# Substitutions in a minibinder against a DUF3088 protein

The target was a DUF3088 domain-containing protein from Alphaproteobacteria.

Target sequence: MSDAPDRLFILDREFDDPAFPGASFYCRDCILVEGLLAMFPERTTHLEVIRVPWPRPRPLVVEAIGEANQNLPALVFSDGGYVNDIKPLLEALHTRHGFPEPHP

Starting binder sequence: SYRQEMEDIIEKARKEAKKLKSPKARYRAFNMHYDQLQRAYQERKKELKEEGKGEKDLKEAEELILSMLKELREIFSQ

Here is the predicted structure of the unmutated complex.
Amino acid sequence: MSDAPDRLFILDREFDDPAFPGASFYCRDCILVEGLLAMFPERTTHLEVIRVPWPRPRPLVVEAIGEANQNLPALVFSDGGYVNDIKPLLEALHTRHGFPEPHP
Amino acid sequence: SYRQEMEDIIEKARKEAKKLKSPKARYRAFNMHYDQLQRAYQERKKELKEEGKGEKDLKEAEELILSMLKELREIFSQ
Repeated sequence: MSDAPDRLFILDREFDDPAFPGASFYCRDCILVEGLLAMFPERTTHLEVIRVPWPRPRPLVVEAIGEANQNLPALVFSDGGYVNDIKPLLEALHTRHGFPEPHP
Repeated sequence: SYRQEMEDIIEKARKEAKKLKSPKARYRAFNMHYDQLQRAYQERKKELKEEGKGEKDLKEAEELILSMLKELREIFSQ
């Protein structure tokens, strides 16, 4: 069928949150995924990694999976569907892209 | 309840929008409440799946947040 990559949306590695003026943050789940990308670069050849700023709306995410589903990280499948919760996302990275599984 | 949580977020947003004058402050508040609505929906979606609820219940939960996001945009456009 299609050779198109899955699209992996993650937040920018560092961002501000207006609820906490003056503080800088990272997303715990997104930084976990960044670690996988950094440690297993050979497993990313069929991923398009898209880093987006924190504020809403996140137009690229909205276009891909709808306004209600902007929480990240999100993996959008080239053949339709998506996951945007960390547990099913890590499972999909394993089954679709050959990343190792999280240790129980 | 999920509906009550959404309505509470919208009511708080409405009160805050009346007090905020600068475009920067309004944009920041808009994003804070947007994030709160999304977190509530994602938690509800997880609950429905854990309870084994069907597509009708998931669709109703989604329709509510879409309605609330529309309301939020209207609140901060005034």

All structures and binding effects described here were computed, and none was measured.

## Around the target's Pro55 and Ala68

Round 1 made Tyr27Arg in the binder's second helix, a substitution that was expected to hurt. The tyrosine had rested against target Pro55, and with arginine the binder could not be placed reliably. One possible reason was the added positive charge near target Arg56. The starting design remained the parent sequence, the best so far and the basis for the next round.

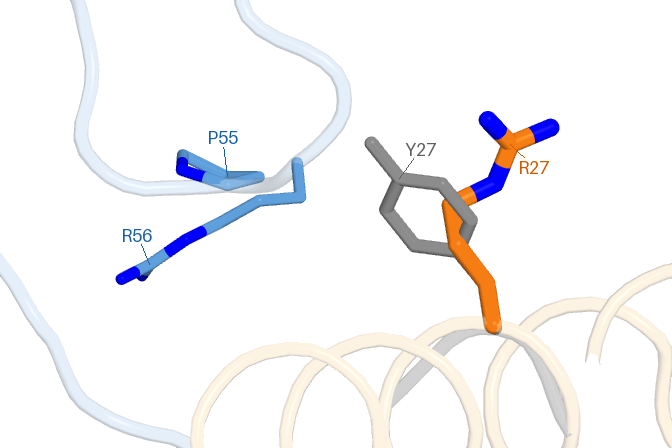
Tyr27Arg overlaid on the parent pose near target Pro55 and Arg56, with the old side chain gray, the new one orange and target residues blue. Here and below, any dashes link polar atoms that lie close in one sampled model; a bond that most other predictions lack is treated as absent in the text.

Ile65Tyr, in the third helix, was computed to be unfavorable in round 2 and was dropped. The isoleucine had only grazed target Ala68, and the variant's position was uncertain, so the contacts did not explain the result.

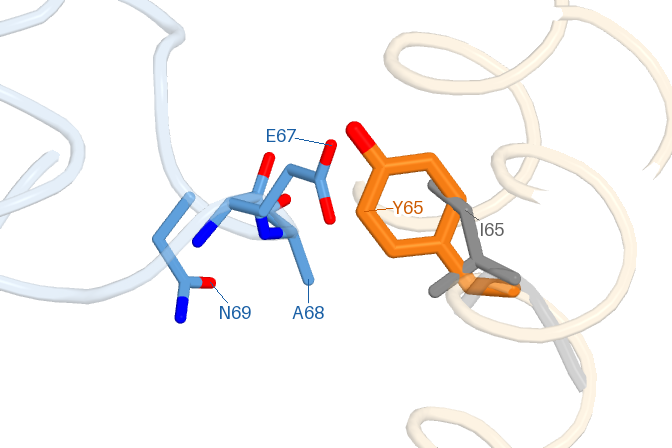
Ile65Tyr overlaid on the parent pose beside target Glu67, Ala68 and Asn69.

In round 3, Asn31Gln in the second helix was also expected to hurt. The asparagine had lain against target Trp54 and Pro55 and hydrogen-bonded to the backbone of Arg56. Glutamine offered the same amide on a longer arm, which may have fitted poorly among these neighbors, though no dependable complex emerged to show it. The parent sequence stood.

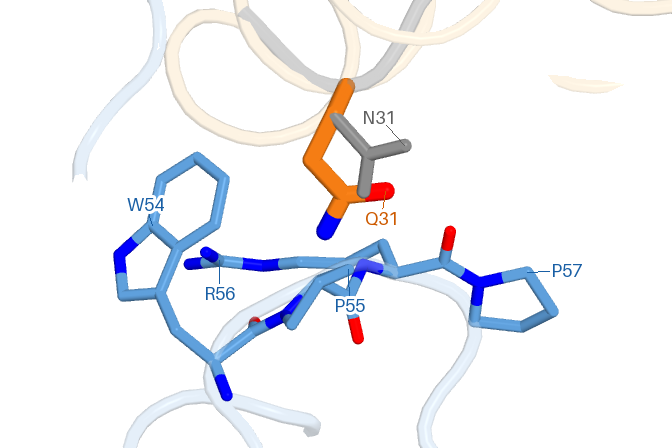
Asn31Gln superimposed on the parent pose, with target Trp54 through Pro57.

## The second helix and the target's Arg56

Round 4 combined Arg28Trp/Asn31Gln/Gln38Glu/Ala40Val, all in the second helix, and the set was computed to be favorable. Binder Arg28 had touched target Pro18, whereas the broad tryptophan ring also reached Trp54 and Pro55. Binder Gln31 kept the asparagine's contacts and added packing against target Arg56. Binder Glu38 formed a salt bridge with that arginine, giving up the glutamine's contact with target Gln70 and its hydrogen bonds to the backbone of Glu67 and Ala68. Position 40 made no lasting contact either way, and binder Tyr27 loosened from target Pro55.

Ring packing and charge pairing were both plausible gains, but neither was isolated. Since Asn31Gln alone had been unfavorable, its effect was either altered or outweighed here. All four substitutions entered the parent sequence.

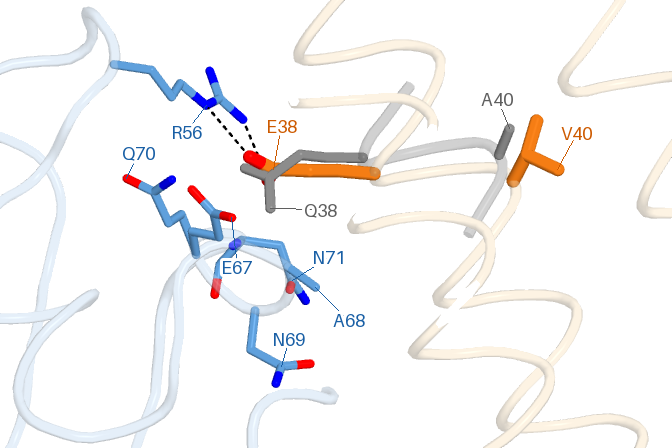
Gln38Glu and Ala40Val, with target Arg56 and Glu67 through Asn71.

Asp35Trp/Glu38Tyr/Gln42Asn/Leu66Lys, in round 5, was expected to hurt badly and was discarded. Binder Asp35 and Glu38 had both paired with target Arg56, and the aromatic replacements carried no charge to do so. Binder Gln42 had hydrogen-bonded to target Ala68, Asn69 and Asn71, while Leu66 on the third helix had leaned on target Glu67. With no credible pose for the variant, lost charge pairing was only a likely contributor.

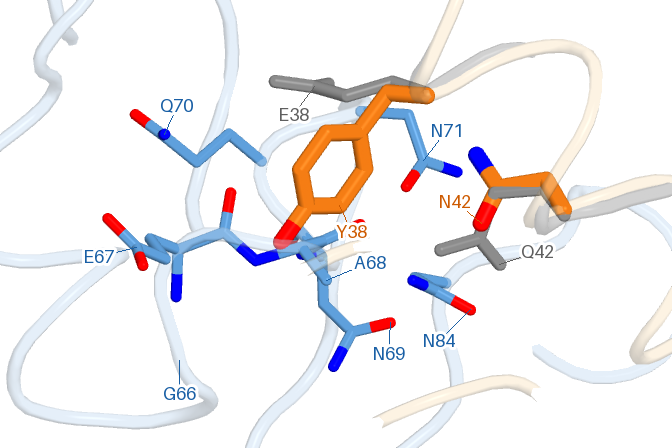
Glu38Tyr and Gln42Asn overlaid on the parent pose near target Gly66 through Asn71 and Asn84.

Round 6 tried Tyr27Val/Trp28Tyr/Leu37Met/Glu38His, which was computed to be strongly unfavorable and was not kept. Binder Tyr27 and Leu37 had made little or no target contact, but Trp28 had covered target Pro18, Trp54 and Pro55. Histidine also lacked the negative charge that had paired with target Arg56. The binding mode was unresolved, and the effects could not be separated.

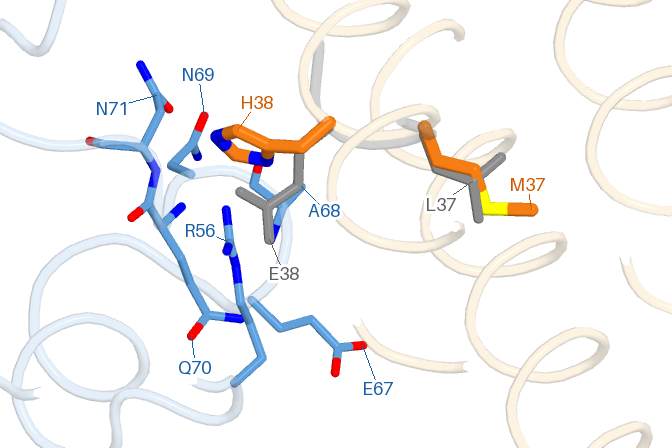
Glu38His and Leu37Met laid onto the parent pose, with target Arg56 and Glu67 through Asn71.

For Gln31Asp alone, in round 7, the computed effect was strongly unfavorable. The glutamine had nestled against target Trp54, Pro55 and Arg56 and hydrogen-bonded to the Arg56 backbone. Aspartate, being shorter, charged and unable to donate a side-chain hydrogen bond, probably suited this site poorly. The variant had no reliable placement, and Gln31 stayed in the binder.

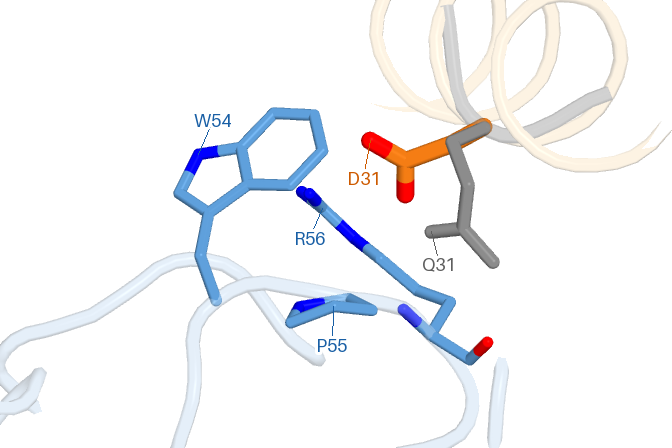
Gln31Asp overlaid on the parent pose beside target Trp54, Pro55 and Arg56.

## Along the target's Glu67 to Asn71 loop

Round 8 introduced Ile65Glu, which was expected to hurt considerably and was set aside. The isoleucine's faint contact with target Ala68 seemed too little to account for this. Repulsion from target Glu67 was a possibility, although no trustworthy pose showed it.

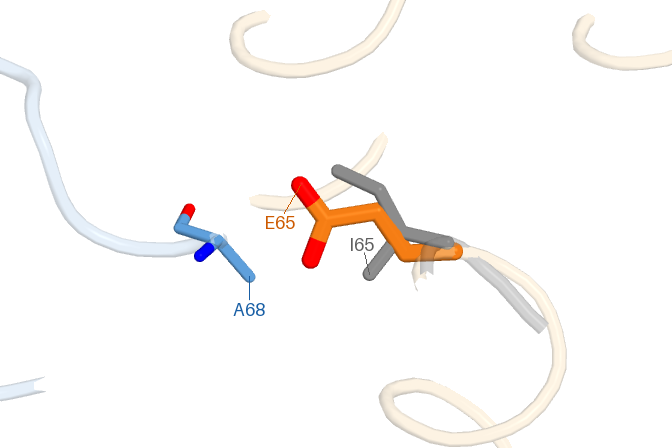
Ile65Glu superimposed on the parent pose next to target Ala68.

Trp28Tyr/Gln31Ser/Glu38Asp/Ile65Tyr was computed to be unfavorable in round 9. It shrank the side chains facing target Pro18 and Trp54 through Arg56, and enlarged the one near target Ala68. Aspartate preserved the charge at position 38 but may have lacked the reach for the salt bridge. The new contacts were uncertain, and the parent sequence was unchanged.

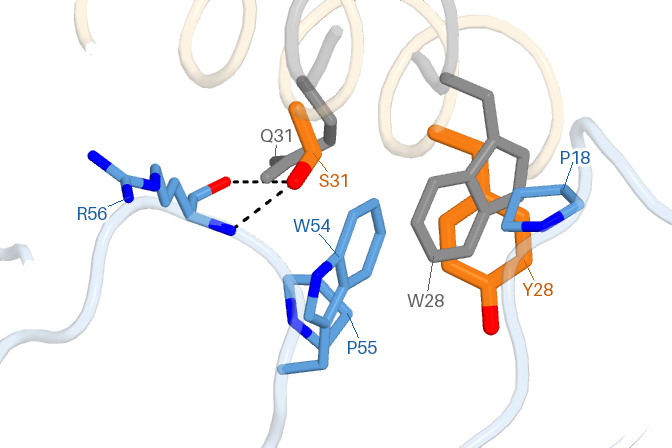
Gln31Ser and Trp28Tyr, with target Pro18, Trp54, Pro55 and Arg56.

In round 10, Glu38Phe/Lys46Arg/Leu66Gln/Arg73Val was expected to hurt severely and went no further. Binder Glu38, Lys46 and Arg73 had formed salt bridges with target Arg56, Asp85 and Glu67, respectively, and only position 46 kept its charge. The leucine resting on target Glu67 also gave way to a polar residue. Weakening both helices' contacts together may explain why no clear pose was found.

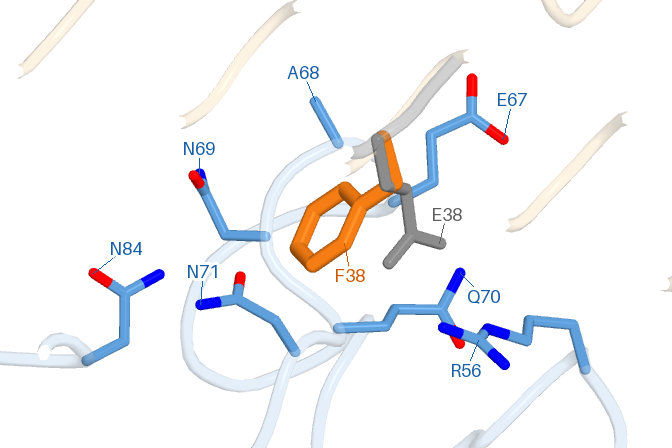
Glu38Phe laid onto the parent pose near target Arg56, Glu67 through Asn71, and Asn84.

Round 11, Tyr34Glu/Asp35Leu/Glu38Ile/Ile65Val, was computed to be highly unfavorable and was rejected. Binder Tyr34 had lain against target Arg56 and hydrogen-bonded to Gln70. That ring was removed along with both acids paired with Arg56, and the side chain near target Ala68 was trimmed. The new glutamate apparently could not compensate, and the complex was poorly defined.

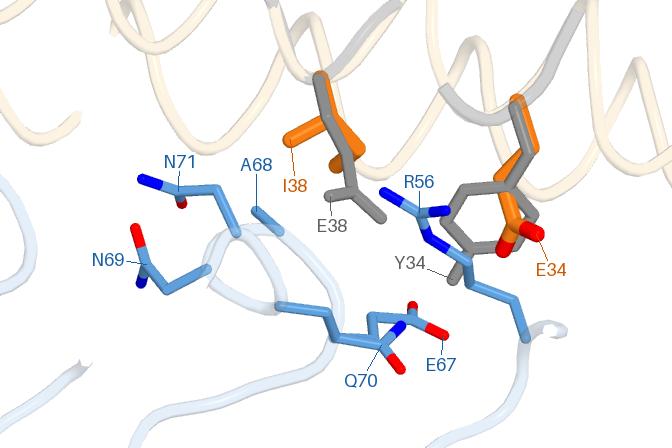
Glu38Ile and Tyr34Glu overlaid on the parent pose, with target Arg56 and Glu67 through Asn71.

Round 12 made Ile65Tyr alone, and it was expected to help greatly. The ring settled against target Ala68, which isoleucine had merely brushed, plausibly covering the alanine's methyl group better. Binder Glu62 also met Ala68, and binder Lys49 gained a salt bridge with target Asp85. In exchange, binder Trp28 and Gln31 left target Trp54, binder Gln42 lost its hydrogen bond to the Ala68 backbone, and binder Asp35 came near the like charge of target Asp17.

Tyr65 joined the parent sequence. The same substitution had been unfavorable in round 2, and the two parents differed only by the round 4 changes. Those may have seated the binder so that the ring could fit.

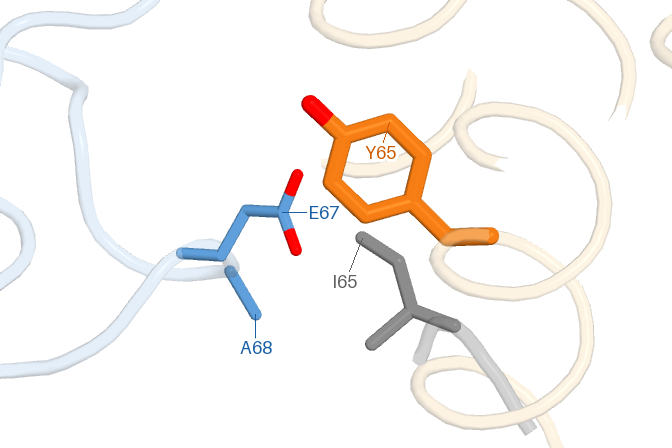
Ile65Tyr beside target Glu67 and Ala68.

Asp35Phe/Tyr41Trp/Leu66Ser/Leu69Asn, in round 13, was computed to be very unfavorable and was not retained. Binder Asp35 had touched target Trp54 and paired with Arg56, while binder Tyr41, Leu66 and Leu69 had together covered target Glu67 and Ala68. Losing the acid and making the leucines polar could each have contributed, but the variant's placement was too uncertain to tell.

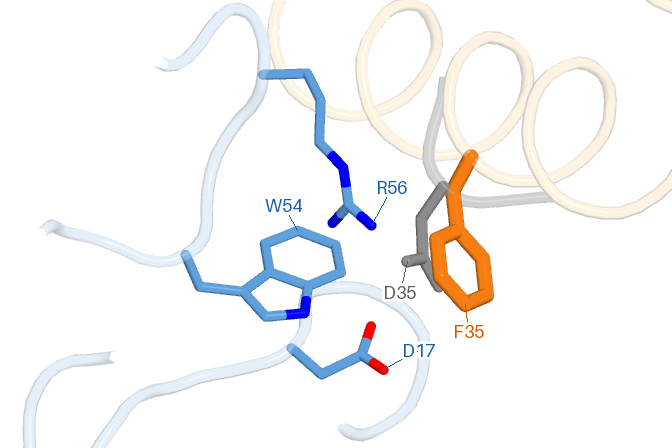
Asp35Phe among target Asp17, Trp54 and Arg56.

## Around the target's Pro18 and Ala19

In round 14, Met32Ile in the second helix was expected to help and was carried forward. Methionine had contacted target Ala19, and isoleucine met both Ala19 and Pro18. Its branched, less flexible side chain probably matched this small nonpolar patch more closely.

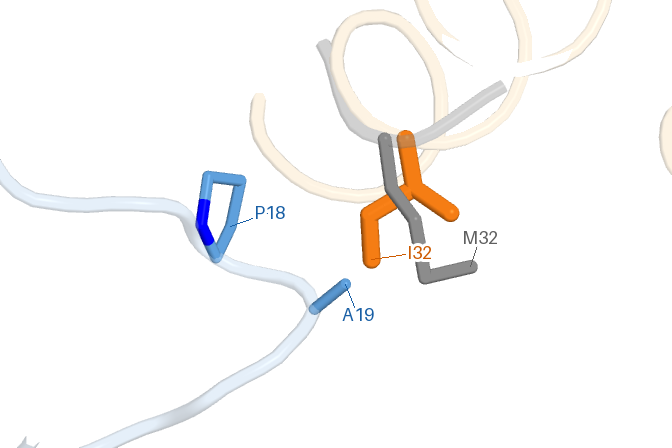
Met32Ile next to target Pro18 and Ala19.

Round 15 brought Pro23Lys/Tyr27Glu/Trp28Tyr/Gln42Val, a second-helix combination computed to be favorable. Binder Tyr28 kept the tryptophan's contact with target Pro18, and binder Val42 stayed against target Asn71 without the glutamine's hydrogen bond. Position 23 remained out of steady contact, and position 27 lost its faint touch on target Pro55. Binder Glu38 gained packing with target Asn71, while binder Gln31 stopped packing against target Arg56.

These contacts did not clearly explain the gain. Replacing a helical proline or changing the surface charge might have mattered, but neither was tested alone. The whole set passed into the parent sequence.

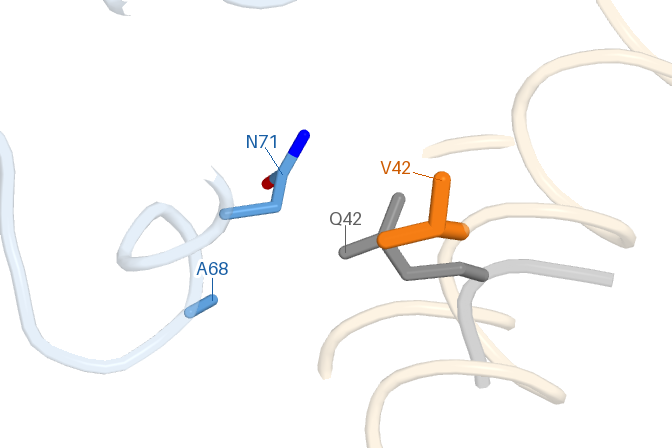
Gln42Val with target Ala68 and Asn71.

Gln31Ala, in round 16, was expected to hurt substantially and was not adopted. The glutamine had pressed against target Pro55 and hydrogen-bonded to the Arg56 backbone, whereas alanine only skimmed target Pro18 and Trp54. A methyl group apparently could replace neither the reach nor the amide.

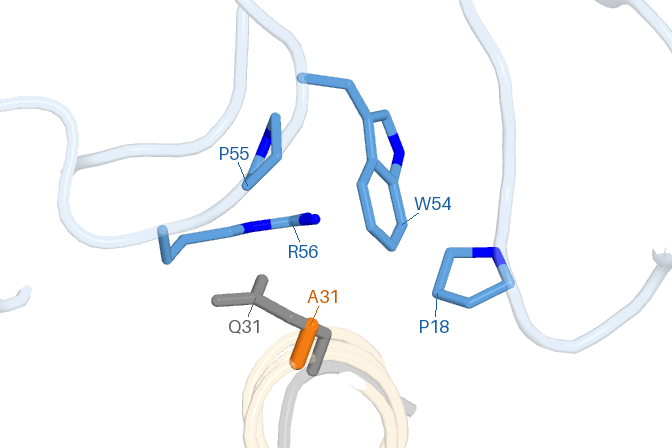
Gln31Ala near target Pro18, Trp54, Pro55 and Arg56.

## The interface as a whole

The best design came from round 15 and was computed to be far more favorable than the start. It carried Pro23Lys/Tyr27Glu/Arg28Tyr/Asn31Gln/Met32Ile/Gln38Glu/Ala40Val/Gln42Val/Ile65Tyr.

Final binder sequence: SYRQEMEDIIEKARKEAKKLKSKKAREYAFQIHYDQLERVYVERKKELKEEGKGEKDLKEAEELYLSMLKELREIFSQ

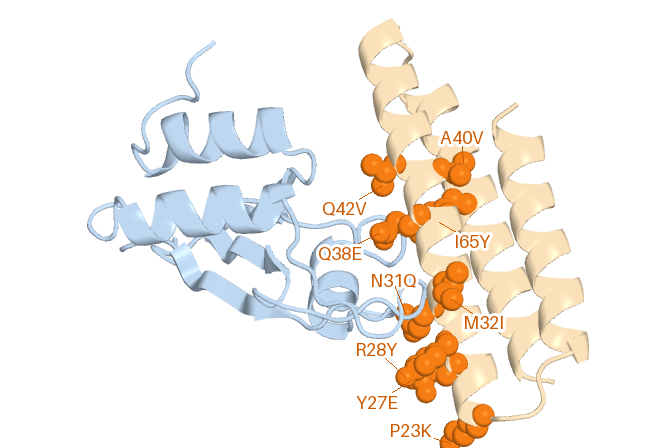
The final complex, with the target pale blue, the binder pale orange and side chains that differ from the start as orange spheres.

The predictions favored two binder helices lying across the target's loops. Around target Arg56 they favored acids at binder positions 35 and 38, tyrosine at 34, and an amide at 31 to bond with the backbone. Target Pro18 and Ala19 suited an aromatic residue at 28 and isoleucine at 32. Target Glu67 and Ala68 were covered by binder Tyr41, Tyr65, Leu66 and Leu69, while binder Arg73 and Lys49 paired with target Glu67 and Asp85, respectively.

Single substitutions gave the most direct support to binder Gln31, Ile32 and Tyr65, although Gln31 and Tyr65 were each unfavorable when added alone to the starting design. The predictions argued against arginine at 27, aspartate or alanine at 31, and glutamate at 65. On the evidence of combined substitutions only, they also disfavored replacing the acids at 35 and 38 or making the leucines at 66 and 69 polar.